Biochemist: How does a binder grip a surface made largely of asparagines, acidic side chains and glycines, with only a few nonpolar footholds? That is the problem at this site on a Cyanovirin-N domain-containing protein from leotiomyceta.

The target sequence: MSFHESATHIELEDGHILKAVLRNEDGDEQESTLDLNTIIGNNDGHFYWEGENFHESASDISFEREGDEETPVLRAVLGNVEGEGQDADINLAERITNINGELVFQ

The starting minibinder, 83 residues long: SGELRRIVRRFFEVATSQLRLFAGQLFDRIMALWDRMSEEDRRQLIDYFREALEEAKAGDGRAAYASLRGGGRAYERIMERLQ

Folding the sequences together gives this model.
Amino acid sequence: MSFHESATHIELEDGHILKAVLRNEDGDEQESTLDLNTIIGNNDGHFYWEGENFHESASDISFEREGDEETPVLRAVLGNVEGEGQDADINLAERITNINGELVFQ
Amino acid sequence: SGELRRIVRRFFEVATSQLRLFAGQLFDRIMALWDRMSEEDRRQLIDYFREALEEAKAGDGRAAYASLRGGGRAYERIMERLQ
Repeated sequence: MSFHESATHIELEDGHILKAVLRNEDGDEQESTLDLNTIIGNNDGHFYWEGENFHESASDISFEREGDEETPVLRAVLGNVEGEGQDADINLAERITNINGELVFQ
Repeated sequence: SGELRRIVRRFFEVATSQLRLFAGQLFDRIMALWDRMSEEDRRQLIDYFREALEEAKAGDGRAAYASLRGGGRAYERIMERLQ
């Protein structure tokens, strides 16, 4: 199950640090952070997983829980090779899970 | 194009993988048109990469990316003139 379904609070710090309060296996809540710069990059104006340092080429970075399922979406304006900004988004639930109260990239 | 290639090689030695990806993509685009560019256009592009190199060496990844983005905009203007 994706991390957002077991989180009581999710926010993005400094534009690249995902912070969540997650339920662990004991039923307790604990805080966990994951630096998205270690797992997300920018390929010619598009987010991609298994990249890094997307923040270096991004502006207007935001995080919101969207839709009826409150999908955890990262949005930004990413620079492309021609020097233009492109609106981009990525669903963080695709590759981030809650394992015993910790955010884990899978 | 020896000067630009040398700057890019040194850039790759100090840059993050994200910066290397952007710089490599831009470099490939530039080299496809290099022989058709004026000396002025070539110098302008070299200067963007040189500035990006100095910023990457200083650990300023956002400034280095901004310089490469300026190079990208310059490349686009050059490409459109050459058609």

Structural biologist: Every structure and binding effect we discuss is predicted by computation, not measured at the bench. Each mutant is compared with the template, meaning the best design so far.

Biochemist: Is L21->E with E76->H something I'd regret ordering?

Structural biologist: Binder L21 rests on target N43 and Y48, while E76 lies against target E82, near the similarly charged E84. You probably would; predicted binding gets worse. No reliable pose emerges, so I can't apportion blame between the mutations.

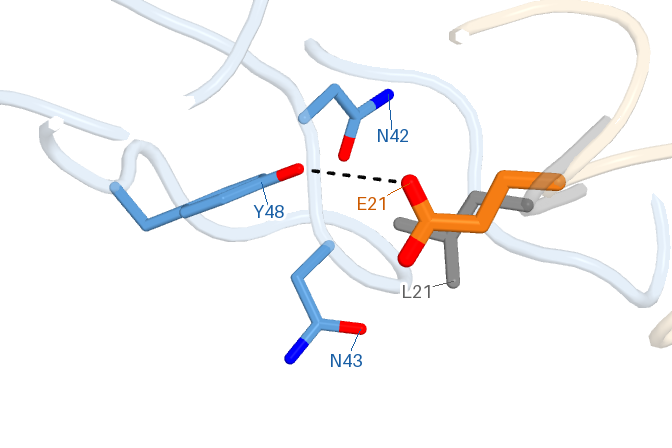
L21->E, with the old side chain gray, the new one orange, and target N42, N43 and Y48 blue. The close-ups each come from a single predicted structure, whose polar contacts are dashed; only those that persist from model to model count as bonds in the text.

Biochemist: Is the F22->M mutant predicted to bind more weakly than the template, or more strongly?

Structural biologist: F22, on binder helix 2, sits against target N80 and V81. More strongly, the prediction says, so this becomes the template. Methionine only grazes those residues and G83, but the binder shifts. Its Q18 trades a hydrogen bond to the target backbone at N42 for ones at D44 and G79. A flexible chain may let the helix settle better than a ring does.

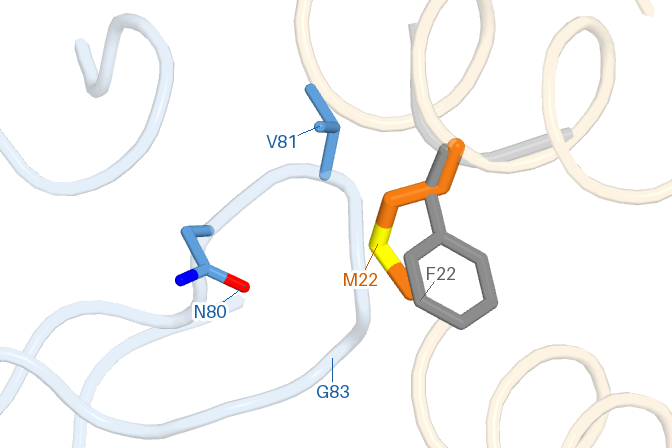
F22->M near target N80, V81 and G83, with the old binder overlaid on the new pose.

Biochemist: Would M79->R hurt how the binder sticks?

Structural biologist: M79, on binder helix 4, has no lasting target contact. No real effect is predicted, so the template stays. Arginine forms a salt bridge to target E82, but the pose moves and binder Q25 loses its hydrogen bond to that residue, perhaps offsetting the gain.

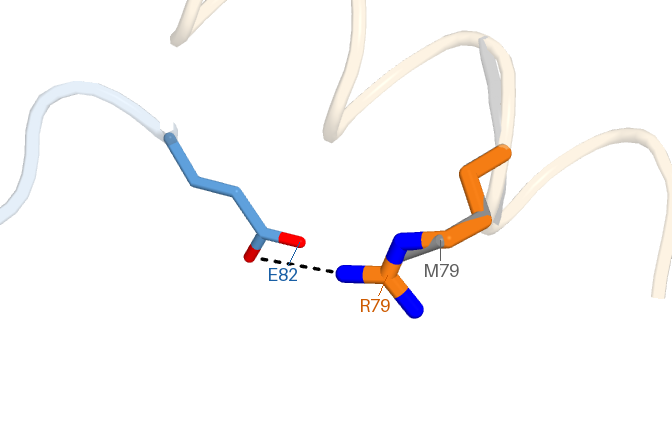
M79->R and target E82, with the old binder overlaid on the new pose.

Biochemist: What does R69->T do to computed binding strength?

Structural biologist: R69, on helix 4, hydrogen-bonds to the target backbone at G83. Predicted strength falls sharply. There is no trustworthy pose, but short, branched threonine may be unable to reach that strand.

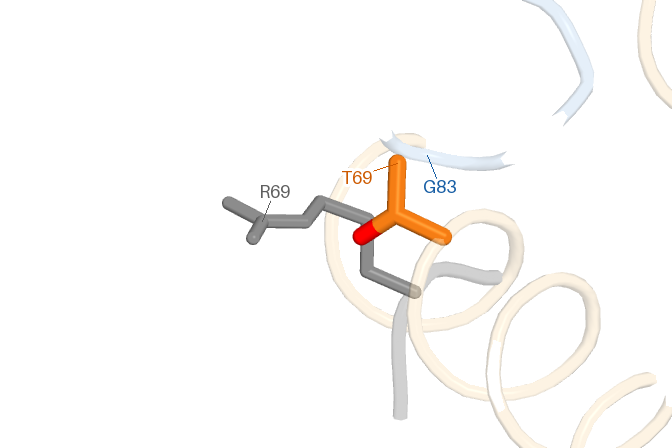
R69->T with target G83.

Biochemist: Does Q18->D favour or disfavour binding?

Structural biologist: Q18, on helix 2, touches target N42 and hydrogen-bonds to the backbone of D44, G79 and N80. The mutation strongly disfavours predicted binding. The binder can't be placed reliably; in this template's pose, it may need the hydrogen-bond donor that aspartate lacks.

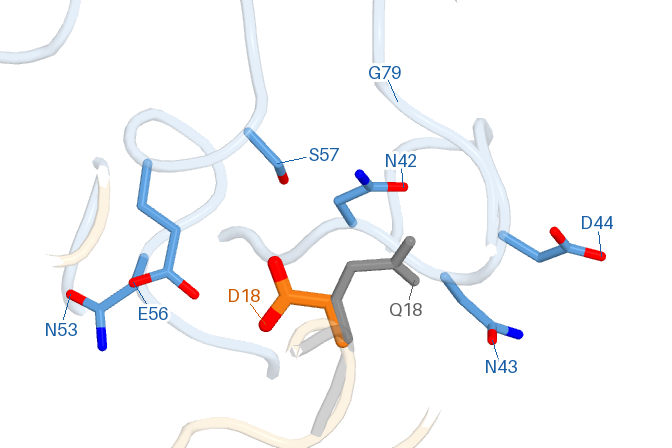
Q18->D overlaid on the earlier pose, among target residues including N42, D44 and G79.

Biochemist: Would I regret ordering R69->M with E76->K?

Structural biologist: R69 has that bond to target G83, and E76 now has no steady partner. No, predicted binding improves greatly, and both mutations enter the template. M69 lies across target G79, G83 and E84, while K76 forms salt bridges with target E82 and E84. The pose shifts, returning binder Q18 to the target's N42 backbone. Methionine plausibly suits the exposed glycines, and lysine the acids, though their contributions aren't separated.

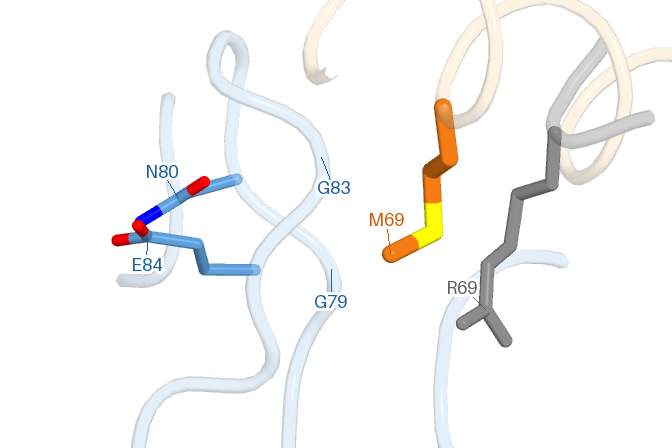
R69->M with target G79, N80, G83 and E84.

Biochemist: Is the mutant with T16->S and G72->T predicted to bind more weakly or more strongly?

Structural biologist: T16, in a binder loop, hydrogen-bonds to target E56; G72, on helix 4, skims target V81, E82 and G83. Much more weakly, by prediction. S16 keeps the bond, but T72 brushes only E82 and the binder moves. Added bulk at 72 may prevent a close approach.

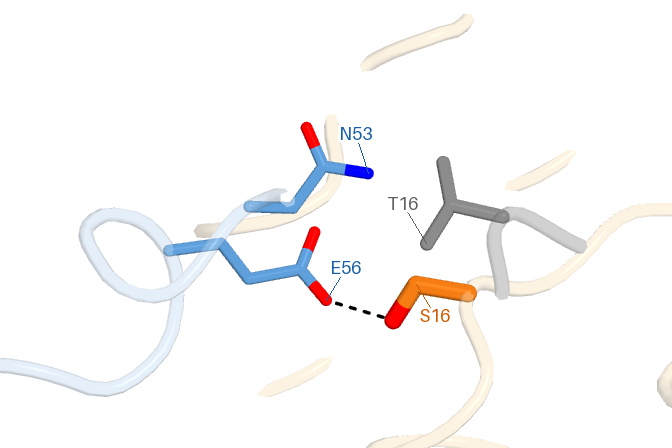
T16->S with target N53 and E56.

Biochemist: Would M79->R hurt on this template?

Structural biologist: Here M79 just grazes target E82. No, binding is expected to stay level, so we keep methionine. The salt bridge to E82 forms again, while binder M22 loses its contact with target N80 and V81, possibly another even trade.

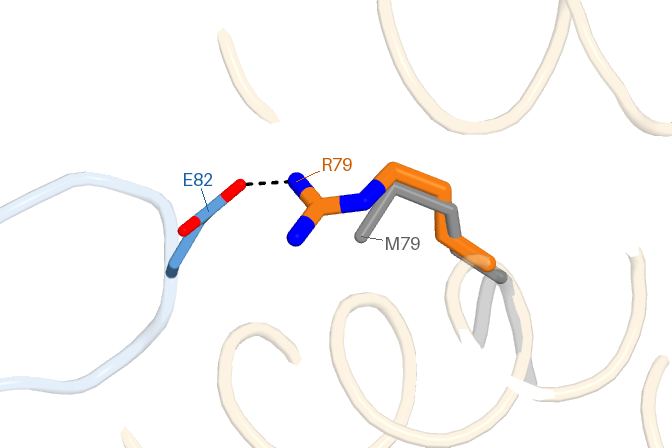
M79->R beside target E82.

Biochemist: What is the impact of Q18->Y with M22->I?

Structural biologist: Q18 bonds to the target's N42 backbone and touches N53; M22 rests on target N80 and V81. Computed binding strength drops steeply. Y18 reaches target N42, S57, V81 and the G79 backbone, but I22 has no steady contact, and binder Y65 loses its bonds to N42 and G79. The tyrosines may compete for room, though either mutation could be responsible.

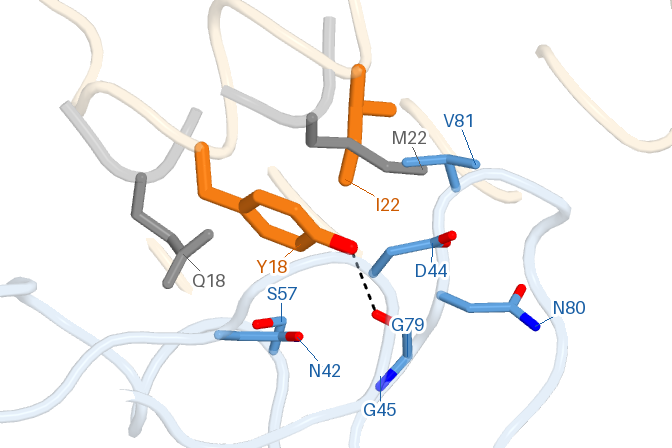
Q18->Y and M22->I among target residues including N42, S57, G79, N80 and V81.

Biochemist: Is Y65->I favourable or unfavourable?

Structural biologist: Y65, on helix 4, lies on target S57 and G79, hydrogen-bonding to N42 and the G79 backbone. Neither, in the prediction, and tyrosine stays. Isoleucine fits against target E56 and S57, suggesting that nonpolar contact can stand in for those bonds.

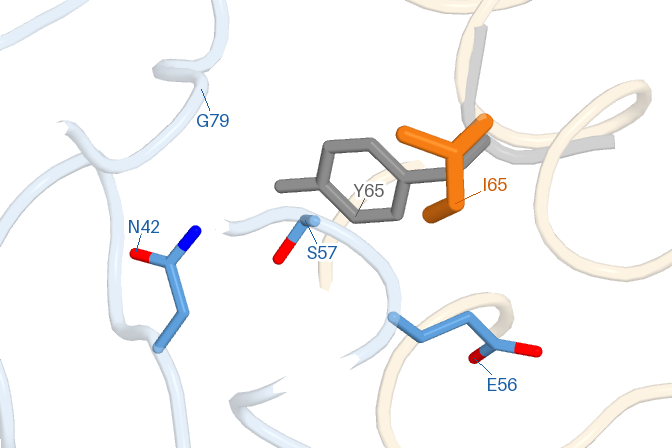
Y65->I with target N42, E56, S57 and G79.

Biochemist: Would I be sorry to order Q25->H?

Structural biologist: Q25, on helix 2, hydrogen-bonds to target N43 and leans on V81. Probably; modelled binding gets worse. Histidine keeps the V81 contact but loses the bond, perhaps because its ring can't place a polar atom where glutamine does.

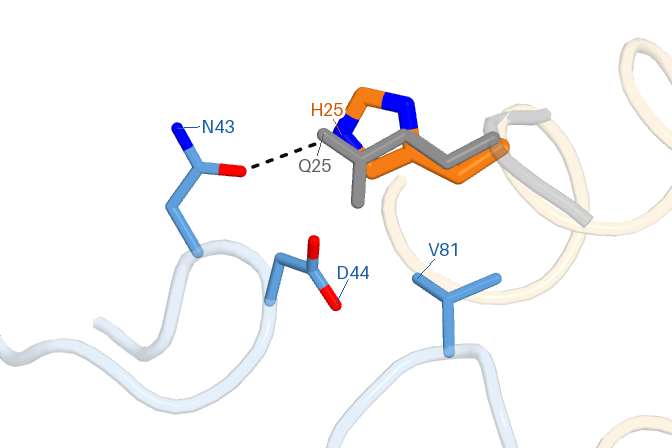
Q25->H with target N43, D44 and V81.

Biochemist: Is predicted binding weaker or stronger with Y75->L?

Structural biologist: Y75, on helix 4, only brushes target E82. Probably neither; the predictions are roughly equal, and the template stands. Leucine makes no lasting contact, and binder K76 loses some packing against E82. Position 75 appears peripheral.

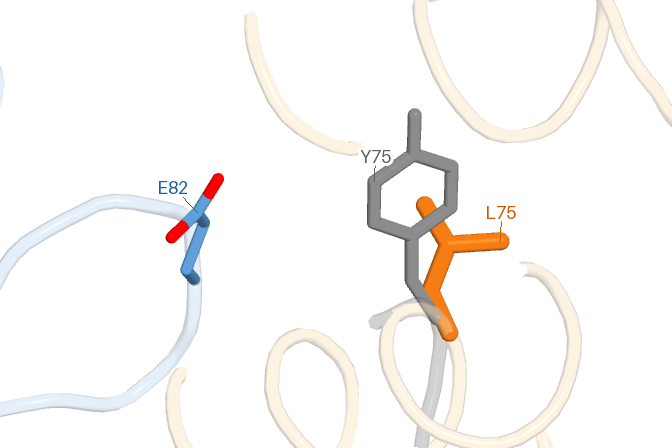
Y75->L with target E82.

Biochemist: Would L21->S hurt the grip?

Structural biologist: L21 still covers target N43 and Y48. Yes, it's predicted to hurt. Serine holds neither, and although binder Q18 gains hydrogen bonds to target N53 and S57, they apparently can't replace leucine's nonpolar contact.

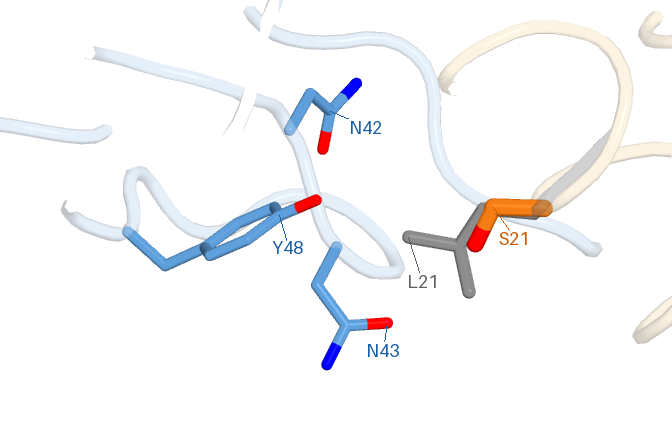
L21->S with target N42, N43 and Y48.

Biochemist: How does the reversal M22->F affect modelled binding strength?

Structural biologist: M22 sits on target N80 and V81. Predicted strength decreases. Phenylalanine touches the same pair, but binder Y65 loses its bond to target N42 and its packing against G79. The ring may unsettle neighbouring contacts, consistent with the earlier preference for methionine.

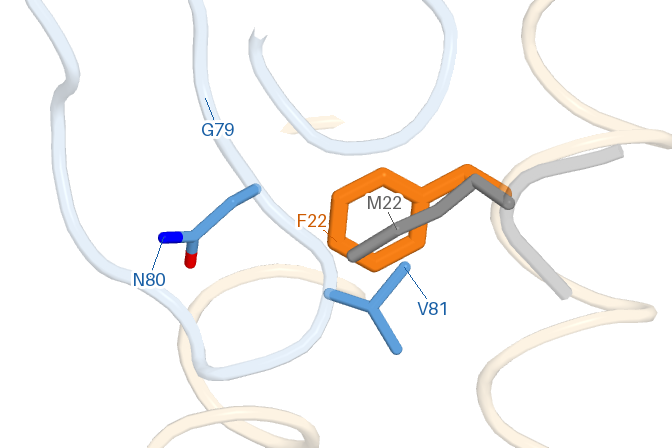
M22->F with target G79, N80 and V81.

Biochemist: Does M69->E work for binding or against it?

Structural biologist: M69 spans target G79, G83 and E84. Heavily against, the model says. Glutamate keeps only G83, and binder M22 and Y65 lose contacts too. A negative charge near target E82 and E84 is probably repelled.

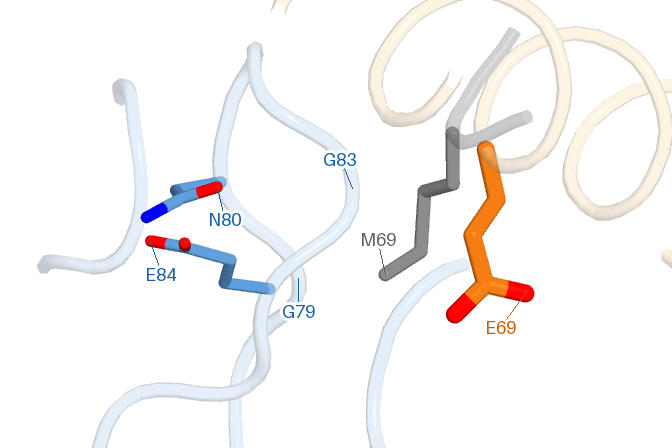
M69->E with target G79, N80, G83 and E84.

Biochemist: Would I regret Q18->D on the current template?

Structural biologist: Q18 now touches target N42 and N53, bonding to the N42 backbone. Not really; predicted binding is about unchanged, and glutamine stays. Aspartate also bonds to that backbone, touches target G41 and hydrogen-bonds to Y48. This pose seems to offer it partners, which could explain why a mutation so costly earlier is tolerated here.

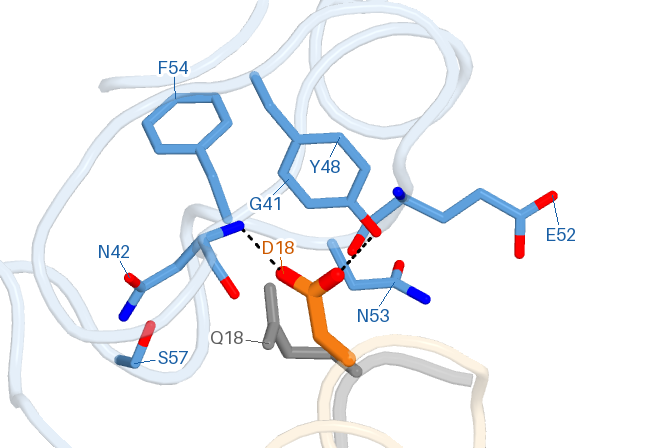
Q18->D among target residues including G41, N42, Y48 and N53.

Biochemist: Is the L19->N mutant expected to be a weaker binder or a stronger one?

Structural biologist: L19, on helix 2, scarcely reaches target E56. Stronger, by prediction, and it becomes the template. Asparagine hydrogen-bonds to E56; its amide presumably suits a carboxylate better than leucine's hydrocarbon does.

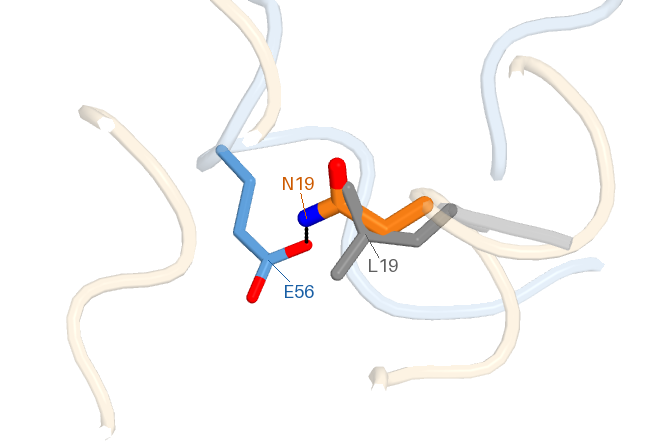
L19->N with target E56.

Biochemist: Would T16->S alone hurt?

Structural biologist: T16 both touches and hydrogen-bonds to target E56. No, no real effect is expected, so threonine remains. Serine keeps the bond, suggesting the hydroxyl is enough. That points to G72->T as the likely trouble in the earlier pair, although the template differs at position 19.

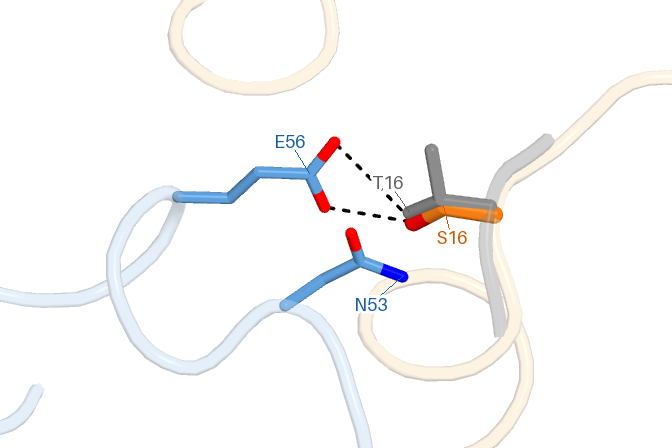
T16->S beside target N53 and E56.

Biochemist: Which design is best overall?

Structural biologist: The one carrying L19->N, F22->M, R69->M and E76->K. It is predicted to bind far better than the start, with a confidently modelled interface.

Its sequence: SGELRRIVRRFFEVATSQNRLMAGQLFDRIMALWDRMSEEDRRQLIDYFREALEEAKAGDGRAAYASLMGGGRAYKRIMERLQ

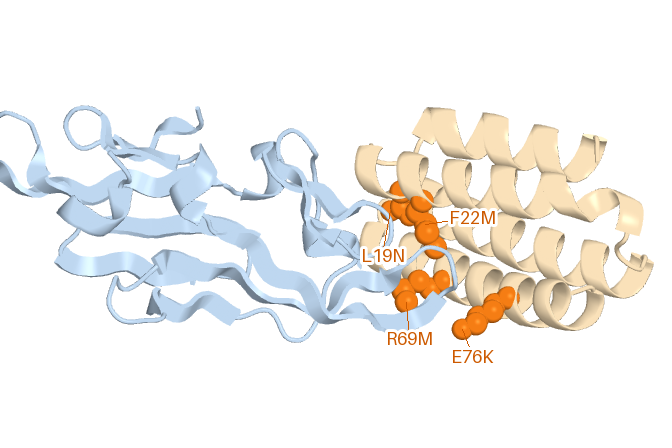
The whole final complex, with the target pale blue, the binder pale orange, and side chains that differ from the start as orange spheres.

Biochemist: So what does this target want from a binder?

Structural biologist: The predictions favour an interface carried by two helices. On helix 4, they prefer methionine at 69, over target G79 and G83, paired with lysine at 76, facing target E82 and E84. On helix 2, they favour asparagine at 19 for target E56, leucine at 21 against N43 and Y48, flexible methionine at 22 on N80 and V81, and glutamine at 25 bonding to N43.

Binder position 16 accepts either small hydroxyl side chain, 65 tolerates isoleucine, and the mutations at 75 and 79 change little, even with an added salt bridge. Glutamine is the safer choice at 18, where tolerance of aspartate depends on the template. The predictions argue against glutamate or threonine at 69, serine at 21, phenylalanine at 22, histidine at 25 and, less certainly, added bulk at 72.